The target is a bacterial Pleckstrin homology domain-containing protein from Aurantimicrobium.

Target sequence: MPVVTLTNSTLHVEMSFWERVGSLSSNISIPLTSVVHATDDPTFIRHGLGFRVGGTGMPGFIAEGHFRKNGNRIFANWRRGEQVIVIELQGQKWDKLAIGCTDAKALATEINTAIAGLANN

Starting minibinder: QRLLGPSIVTDPNFIDLIRKKAKNKPKDKVRFKGIDYDLYFFKASENEYVHVLLKGKKAILFFYEKEN

The two are predicted to dock like this:
């Protein structure tokens, strides 16, 4: 399962060797100024990804790789049984990240709180 | 055991990483869709493993979930 962390002003998505290979991606680092918002959207894996252009996928079981929907470039790394956090970006290689996690609501709150802190400065 | 889905890898950087990961592992042979591949087995995590079919600059990865 990928690990999403915040360090200072950077959001990190760290993945294992086989998560990186299976999704055709390195670890991801995004400045928080490029993060628009985060949501715990349990339906996103089923309805939000669009079509897979690379990586590994089986509907309902695994979504890891590169997806396209309505001109959006979407990176997913999720397996059945995980919650999913959806992170909307601006000015980055990806427009959205859909990442498996243990507590998507808590993680979305943490990310959105960090973004709000930047806006108040 | 449950198949999580195959992946096809042709990017040279990922192929090089796979070959380095397989360097000292036992190699087997398998014929898949008329092509002979080198077969490697890896434990990807506590509940997941992967079979790697490797030939030239192409790898096919089959991810499997361990059933409880």
């Amino acid at each position: 399962m990928p690990v999403v962390t915040l360090t200072n002003s950077t959001l990190h998505v760290e993945m294992s060797f086989w998560e990186r290979v299976g999704s055709l991606s390195s670890n991801i680092s995004i400045p928080l100024t490029s993060v628009v918002h985060a949501t715990d959207d349990p339906t996103f894996i089923r309805h939000g990804l669009g079509f897979r252009v690379g990586g590994t996928g089986m509907p309902g079981f695994i979504a890891e790789g590169h997806f396209r929907k309505n001109g959006n470039r979407i990176f997913a790394n999720w397996r059945r049984g995980e919650q999913v956090i959806v992170i909307e970006l601006q000015g980055q290689k990806w427009d959205k990240l859909a990442i498996g996690c243990t507590d998507a609501k808590a993680l979305a709150t943490e990310i959105n709180t960090a973004i709000a802190g930047l806006a108040n400065n | 055991q449950r198949l999580l889905g195959p992946s096809i890898v042709t990017d040279p950087n990922f192929i090089d990483l796979i070959r380095k990961k397989a360097k000292n592992k036992p190699k087997d042979k398998v014929r898949f869709k008329g092509i002979d591949y080198d077969l490697y087995f890896f434990k990807a995590s506590e509940n997941e493993y992967v079979h790697v079919l490797l030939k030239g600059k192409k790898a096919i990865l089959f991810f499997y979930e361990k059933e409880n």

All structures and binding outcomes here come from computation, not from experiments.

## Variant 1: L4I/G5N

Q: On the binder's first strand, L4 rests against target I62, and G5 grazes target T56, M58 and I62. What does L4I/G5N do?

A: It scores below the starting design, which remains the current lead. No reliable bound structure emerges, so crowding by asparagine is only a guess.

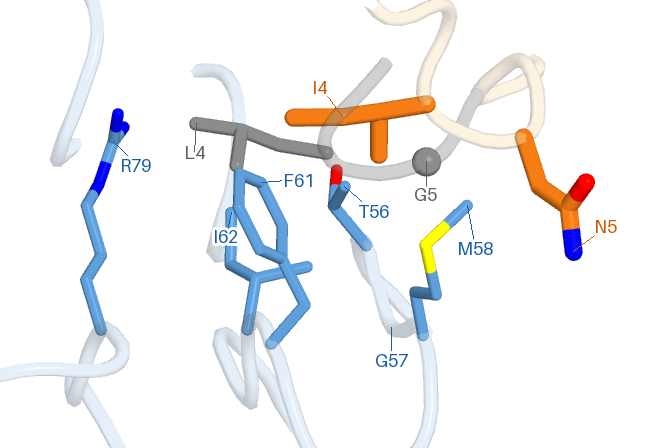
L4I/G5N near target T56, M58 and I62, with old side chains gray, new ones orange and target residues blue. The close-ups each come from a single predicted structure, whose polar contacts are dashed; the description keeps to bonds found in a majority of the models.

## Variant 2: L4T/A44S

Q: Binder L4 touches target I62, while A44, on the third strand, meets target W18. How does the more polar L4T/A44S fare?

A: It comes out behind in the prediction. The binder's placement is uncertain, but hydroxyl groups may suit these greasy partners poorly.

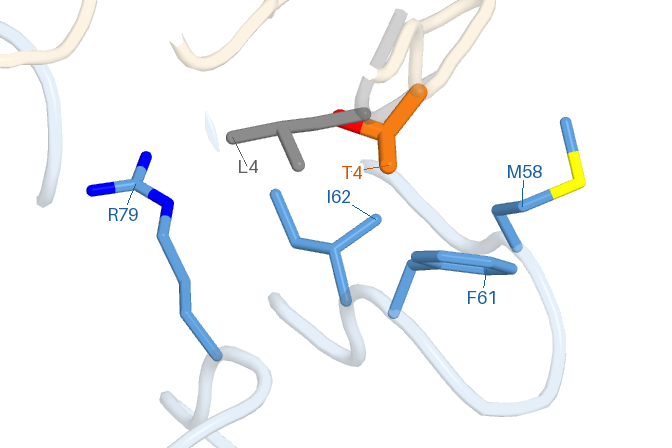
L4T beside target M58, F61 and I62.

## Variant 3: F14Y/F63H

Q: F14, on the binder's helix, lies against target V21, L24 and S25, and fifth-strand F63 covers target G22. What about F14Y/F63H?

A: This variant scores far below the current lead and yields no dependable complex. Both edits add polar atoms to ring positions, which could be costly to bury.

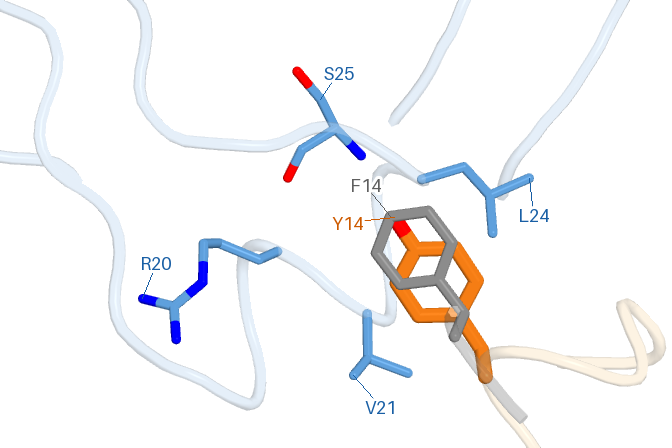
F14Y with target V21, L24 and S25.

## Variant 4: A44P/V50A

Q: Binder A44 and fourth-strand V50 both contact target W18. What follows from A44P/V50A?

A: The pair is predicted to diminish binding sharply. There is no trustworthy structure, though proline may disrupt the strand's hydrogen bonding and alanine may leave a gap beside the tryptophan.

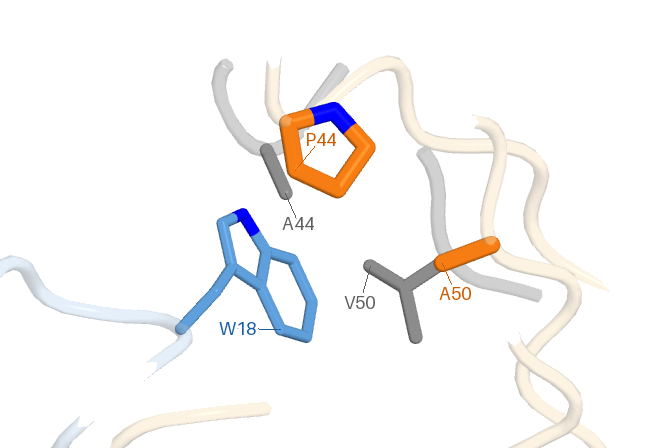
A44P/V50A around target W18.

## Variant 5: I15V/K23E

Q: Neither I15, in the binder's helix, nor K23, in a loop, steadily touches the target. Does I15V/K23E matter?

A: It scores above the starting design and becomes the current lead. Neither new residue makes steady contact, but binder E65 gains a salt bridge with target R80. Any link to the edits is presumably indirect.

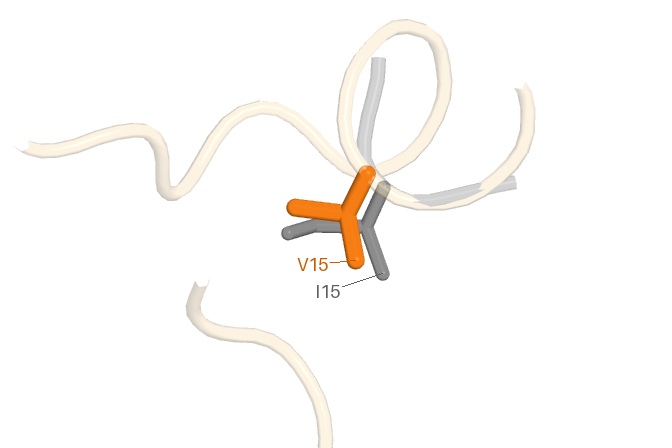
I15V, with no target residue close enough to draw.

## Variant 6: P6K/V9I

Q: On the binder's first strand, P6 brushes target G55 and T56, and V9 meets target L24. Where does P6K/V9I land?

A: It comes out far ahead in the prediction, and both edits carry forward. I9 reaches target V21 as well as L24, while K6 only skims target G55, T56 and G57. Binder L3 gains target M58 and binder F63 gains target T56, although binder L4 loses target I62.

Isoleucine's extra carbon may fill a hydrophobic gap, and replacing proline may let the strand settle. Their shares of this gain cannot be separated.

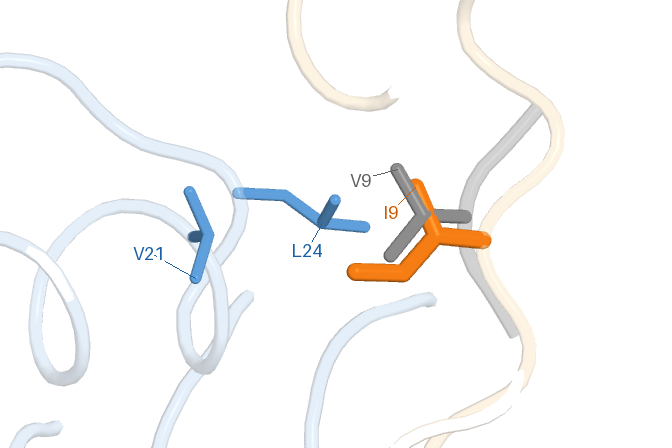
V9I beside target V21 and L24.

## Variant 7: K6L/F14V

Q: Binder K6 skims target G55, T56 and G57, while binder F14 covers target V21, L24 and S25. What happens with K6L/F14V?

A: It scores far below the current lead. L6 makes only glancing contact, and V14 just grazes target V21. Binder L3 and I9 also lose target M58 and L24, respectively. Valine is probably too short to replace the ring, though K6L may contribute.

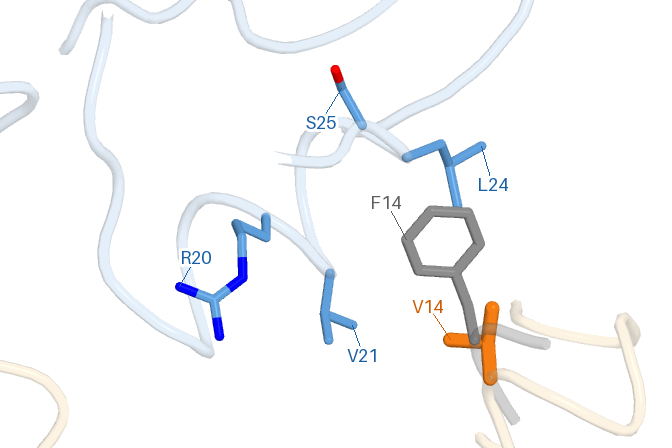
F14V near target V21, L24 and S25.

## Variant 8: F14M/V50F

Q: Binder F14 sits on target V21, L24 and S25, and binder V50 on target W18. How does F14M/V50F compare?

A: The prediction puts it far behind, without a convincing bound arrangement. Methionine lacks the ring's broad face, and phenylalanine may crowd the tryptophan.

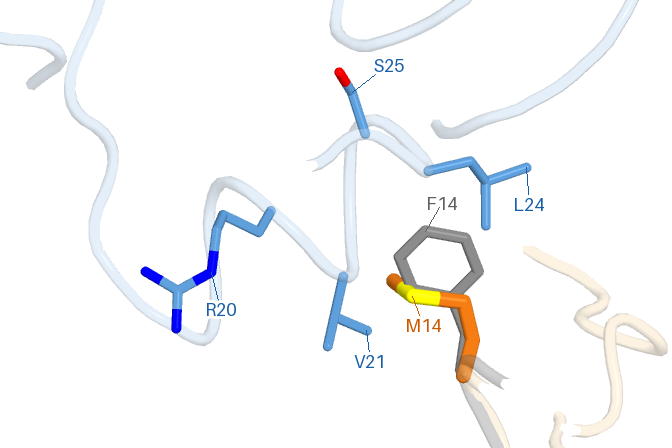
F14M alongside target V21, L24 and S25.

## Variant 9: K43P/I60V

Q: K43 and I60, on the binder's third and fifth strands, make no lasting target contact. What does K43P/I60V bring?

A: It is predicted to boost binding, and both edits join the current lead. P43 lightly touches target W18, V60 has no steady contact, and binder L4 regains target I62. A subtle reshaping of the sheet is possible, but the contacts offer no clear explanation.

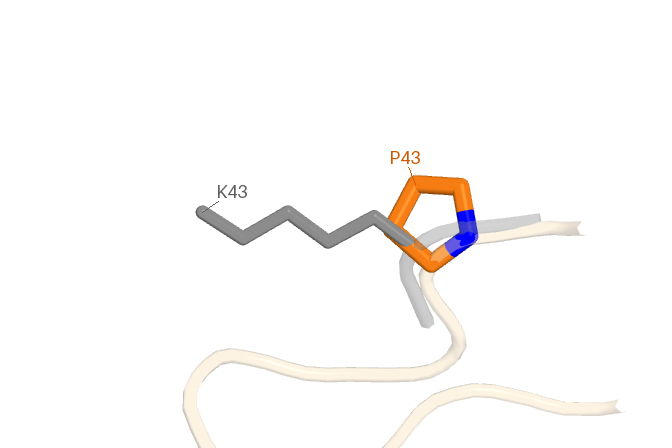
K43P, with no target residue near enough to show.

## Variant 10: L3I/S7N

Q: Binder loop residue L3 leans on target M58, and first-strand S7 nestles against target T56 with a hydrogen bond. What comes of L3I/S7N?

A: It scores below the current lead. N7 keeps that bond and adds one to the backbone of target G22, but I3 only grazes target M58 and binder I9 loses target V21. The lost packing may outweigh the added hydrogen bond.

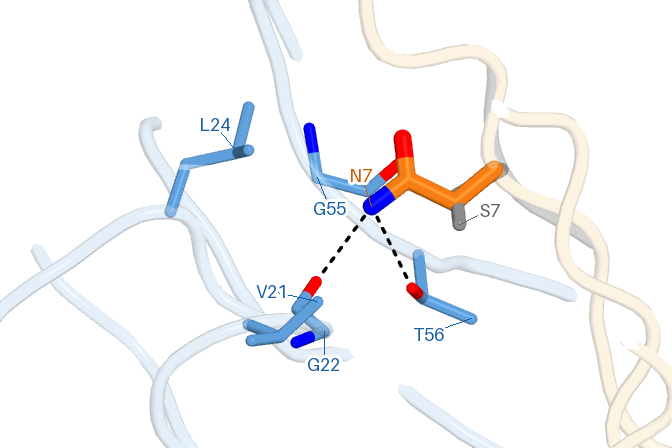
S7N among target G22, G55 and T56.

## Variant 11: K6P/K21E

Q: Binder K6 brushes target G55, T56 and G57, and K21, on the binder's helix, lies along target F17. How does K6P/K21E do?

A: It comes out far behind in the prediction. E21 still meets target F17, but binder L3 loses target M58 and binder F63 loses target T56. Both contacts appeared when proline left in variant 6, suggesting that it constrains the strand unhelpfully.

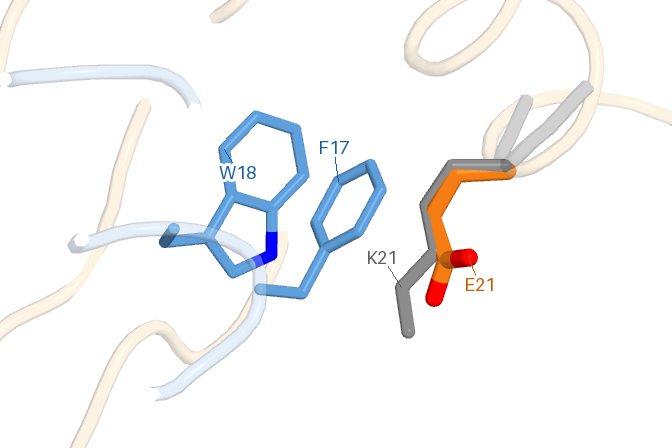
K21E beside target F17 and W18.

## Variant 12: L4F/I9F

Q: Binder L4 contacts target F61 and I62, while binder I9 contacts target V21 and L24. What is the effect of L4F/I9F?

A: It is predicted to diminish binding greatly. Both rings keep the same partners, so the contacts do not explain the drop. Their bulk may strain the fit.

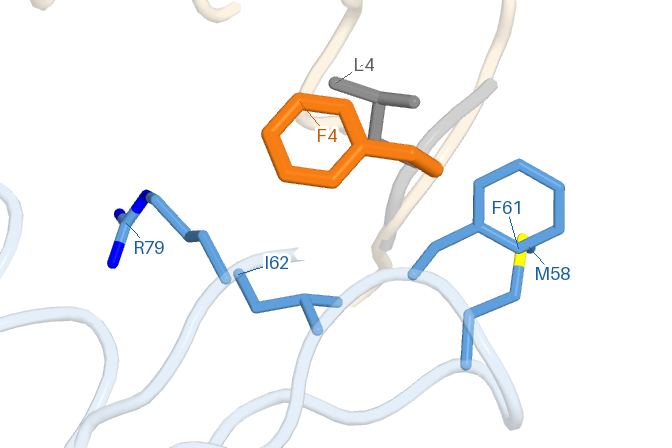
L4F with target M58, F61 and I62.

## Variant 13: V50Y/L61G

Q: Binder V50 and fifth-strand L61 both press against target W18. What does V50Y/L61G change?

A: The variant scores far below the current lead and cannot be placed reliably. Tyrosine may intrude on the tryptophan's space, while glycine removes a hydrophobic side chain and may loosen the strand.

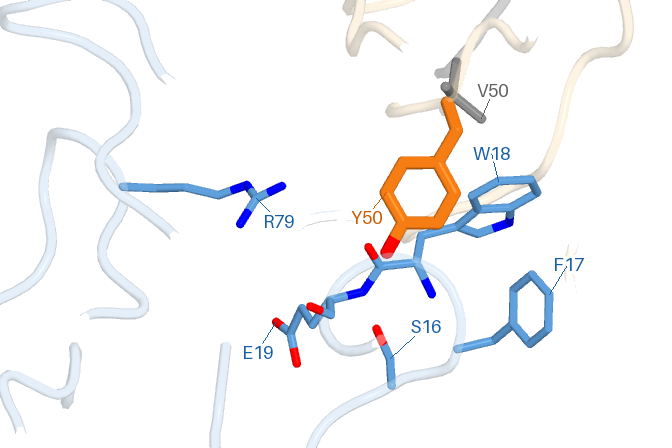
V50Y laid onto the earlier design's pose, near target F17, W18 and R79.

## Variant 14: A44L/E48D

Q: Binder A44 touches target W18, and fourth-strand E48 lies against target R79 in a salt bridge. Where does A44L/E48D fall?

A: It comes out far behind in the prediction. L44 still touches the tryptophan, but D48 hardly reaches the arginine. Aspartate is probably too short for the salt bridge, though leucine's bulk could also matter.

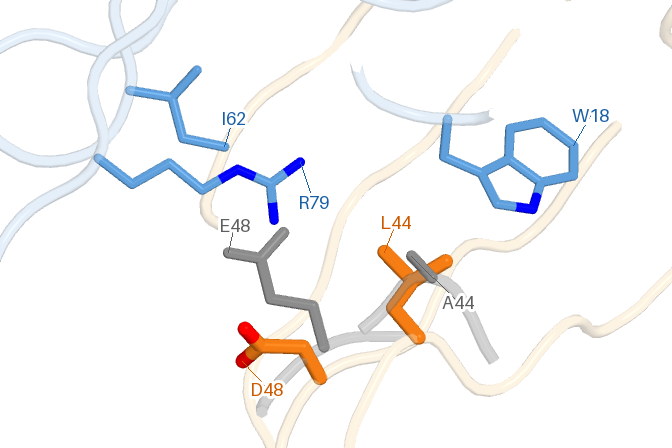
A44L/E48D with target W18, I62 and R79.

## Variant 15: L4Y/G5Q

Q: Binder L4 rests on target F61 and I62, and binder G5 skims target T56, G57, M58 and I62. How about L4Y/G5Q?

A: It scores far below the current lead. Q5 presses on target T56 and I62, while Y4 merely grazes target M58. Binder L3 loses its packing against target M58, as do binder S7 and F63 against target T56. The larger side chains may displace the strand.

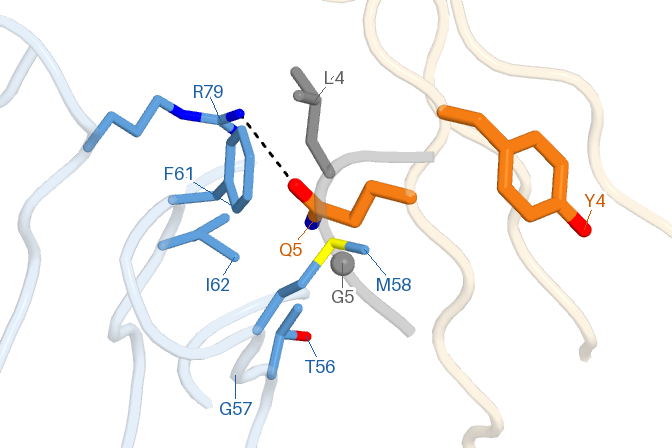
L4Y/G5Q near target T56, M58, F61 and I62.

## Variant 16: I9V/K21E

Q: Binder I9 spans target V21 and L24, and binder K21 meets target F17. What does I9V/K21E do?

A: It is predicted to diminish binding. V9 loses target V21, E21 keeps target F17, and binder I18 gains target W18. This fits a benefit from isoleucine's reach, although the charge reversal may also cost something.

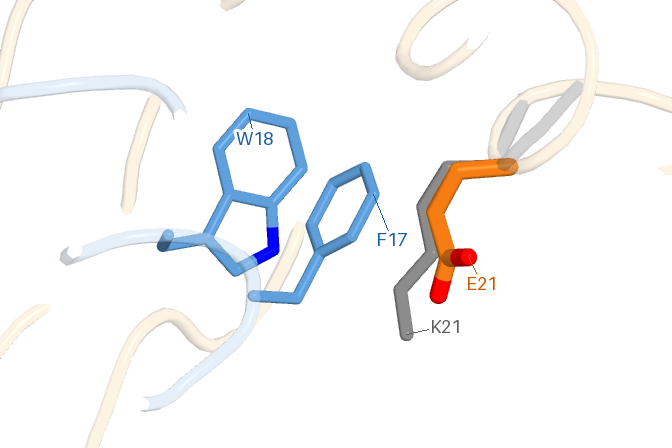
K21E near target F17 and W18.

## Variant 17: L3I/I18V

Q: Binder L3 touches target M58, and I18, on the binder's helix, touches target V21. How does L3I/I18V fare?

A: It scores below the current lead. V18 contacts target W18 and V21, but I3 only brushes target M58, as in variant 10. Leucine's shape may reach the methionine better, though neither variant isolates that edit.

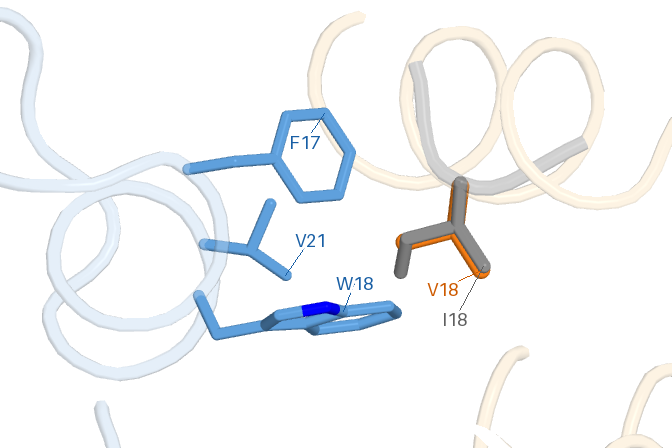
I18V among target F17, W18 and V21.

## Variant 18: S7H/E48K

Q: Binder S7 hydrogen-bonds to target T56, and binder E48 pairs with target R79. What follows from S7H/E48K?

A: The prediction leaves it far behind, with no reliable complex. Lysine would likely repel the arginine, and histidine may be too large for serine's place.

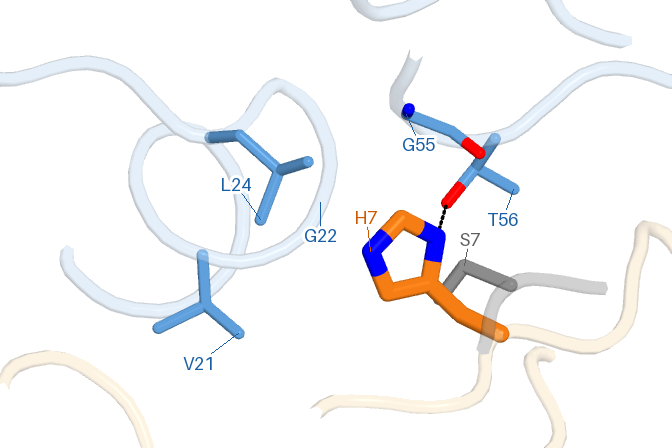
S7H near target G22, G55 and T56.

## What this target wants

The best design is variant 9, which carries P6K/V9I/I15V/K23E/K43P/I60V and scores far above the start, with a confidently predicted interface.

Final sequence: QRLLGKSIITDPNFVDLIRKKAENKPKDKVRFKGIDYDLYFFPASENEYVHVLLKGKKAVLFFYEKEN

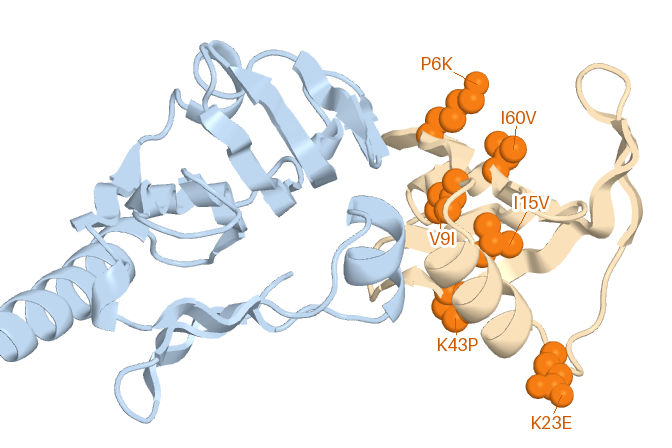
The final complex, with the target pale blue, the binder pale orange and side chains that differ from the start as orange spheres.

The predictions favor closely fitted hydrophobic surfaces, though paired edits make each position's preference an inference. Binder F42, A44, V50, V52 and L61 surround target W18, with a small side chain favored at 44 and medium aliphatic ones at 50 and 61. Phenylalanine at 14 and isoleucine at 9 cover target V21 and L24, helped at V21 by binder I18, while binder L17 and K21 meet target F17. Leucines at 3 and 4 suit target M58, F61 and I62, and binder F63 lies against target T56 and I62.

For polar contacts, the predictions favor a small serine at 7 to hydrogen-bond with target T56, and a glutamate at 48 to reach target R79. On the binder, they disfavor proline at 6 or 44, replacing G5, aromatic bulk at 4, 9 or 50, smaller or more polar residues at 14, and a shorter or positive side chain at 48.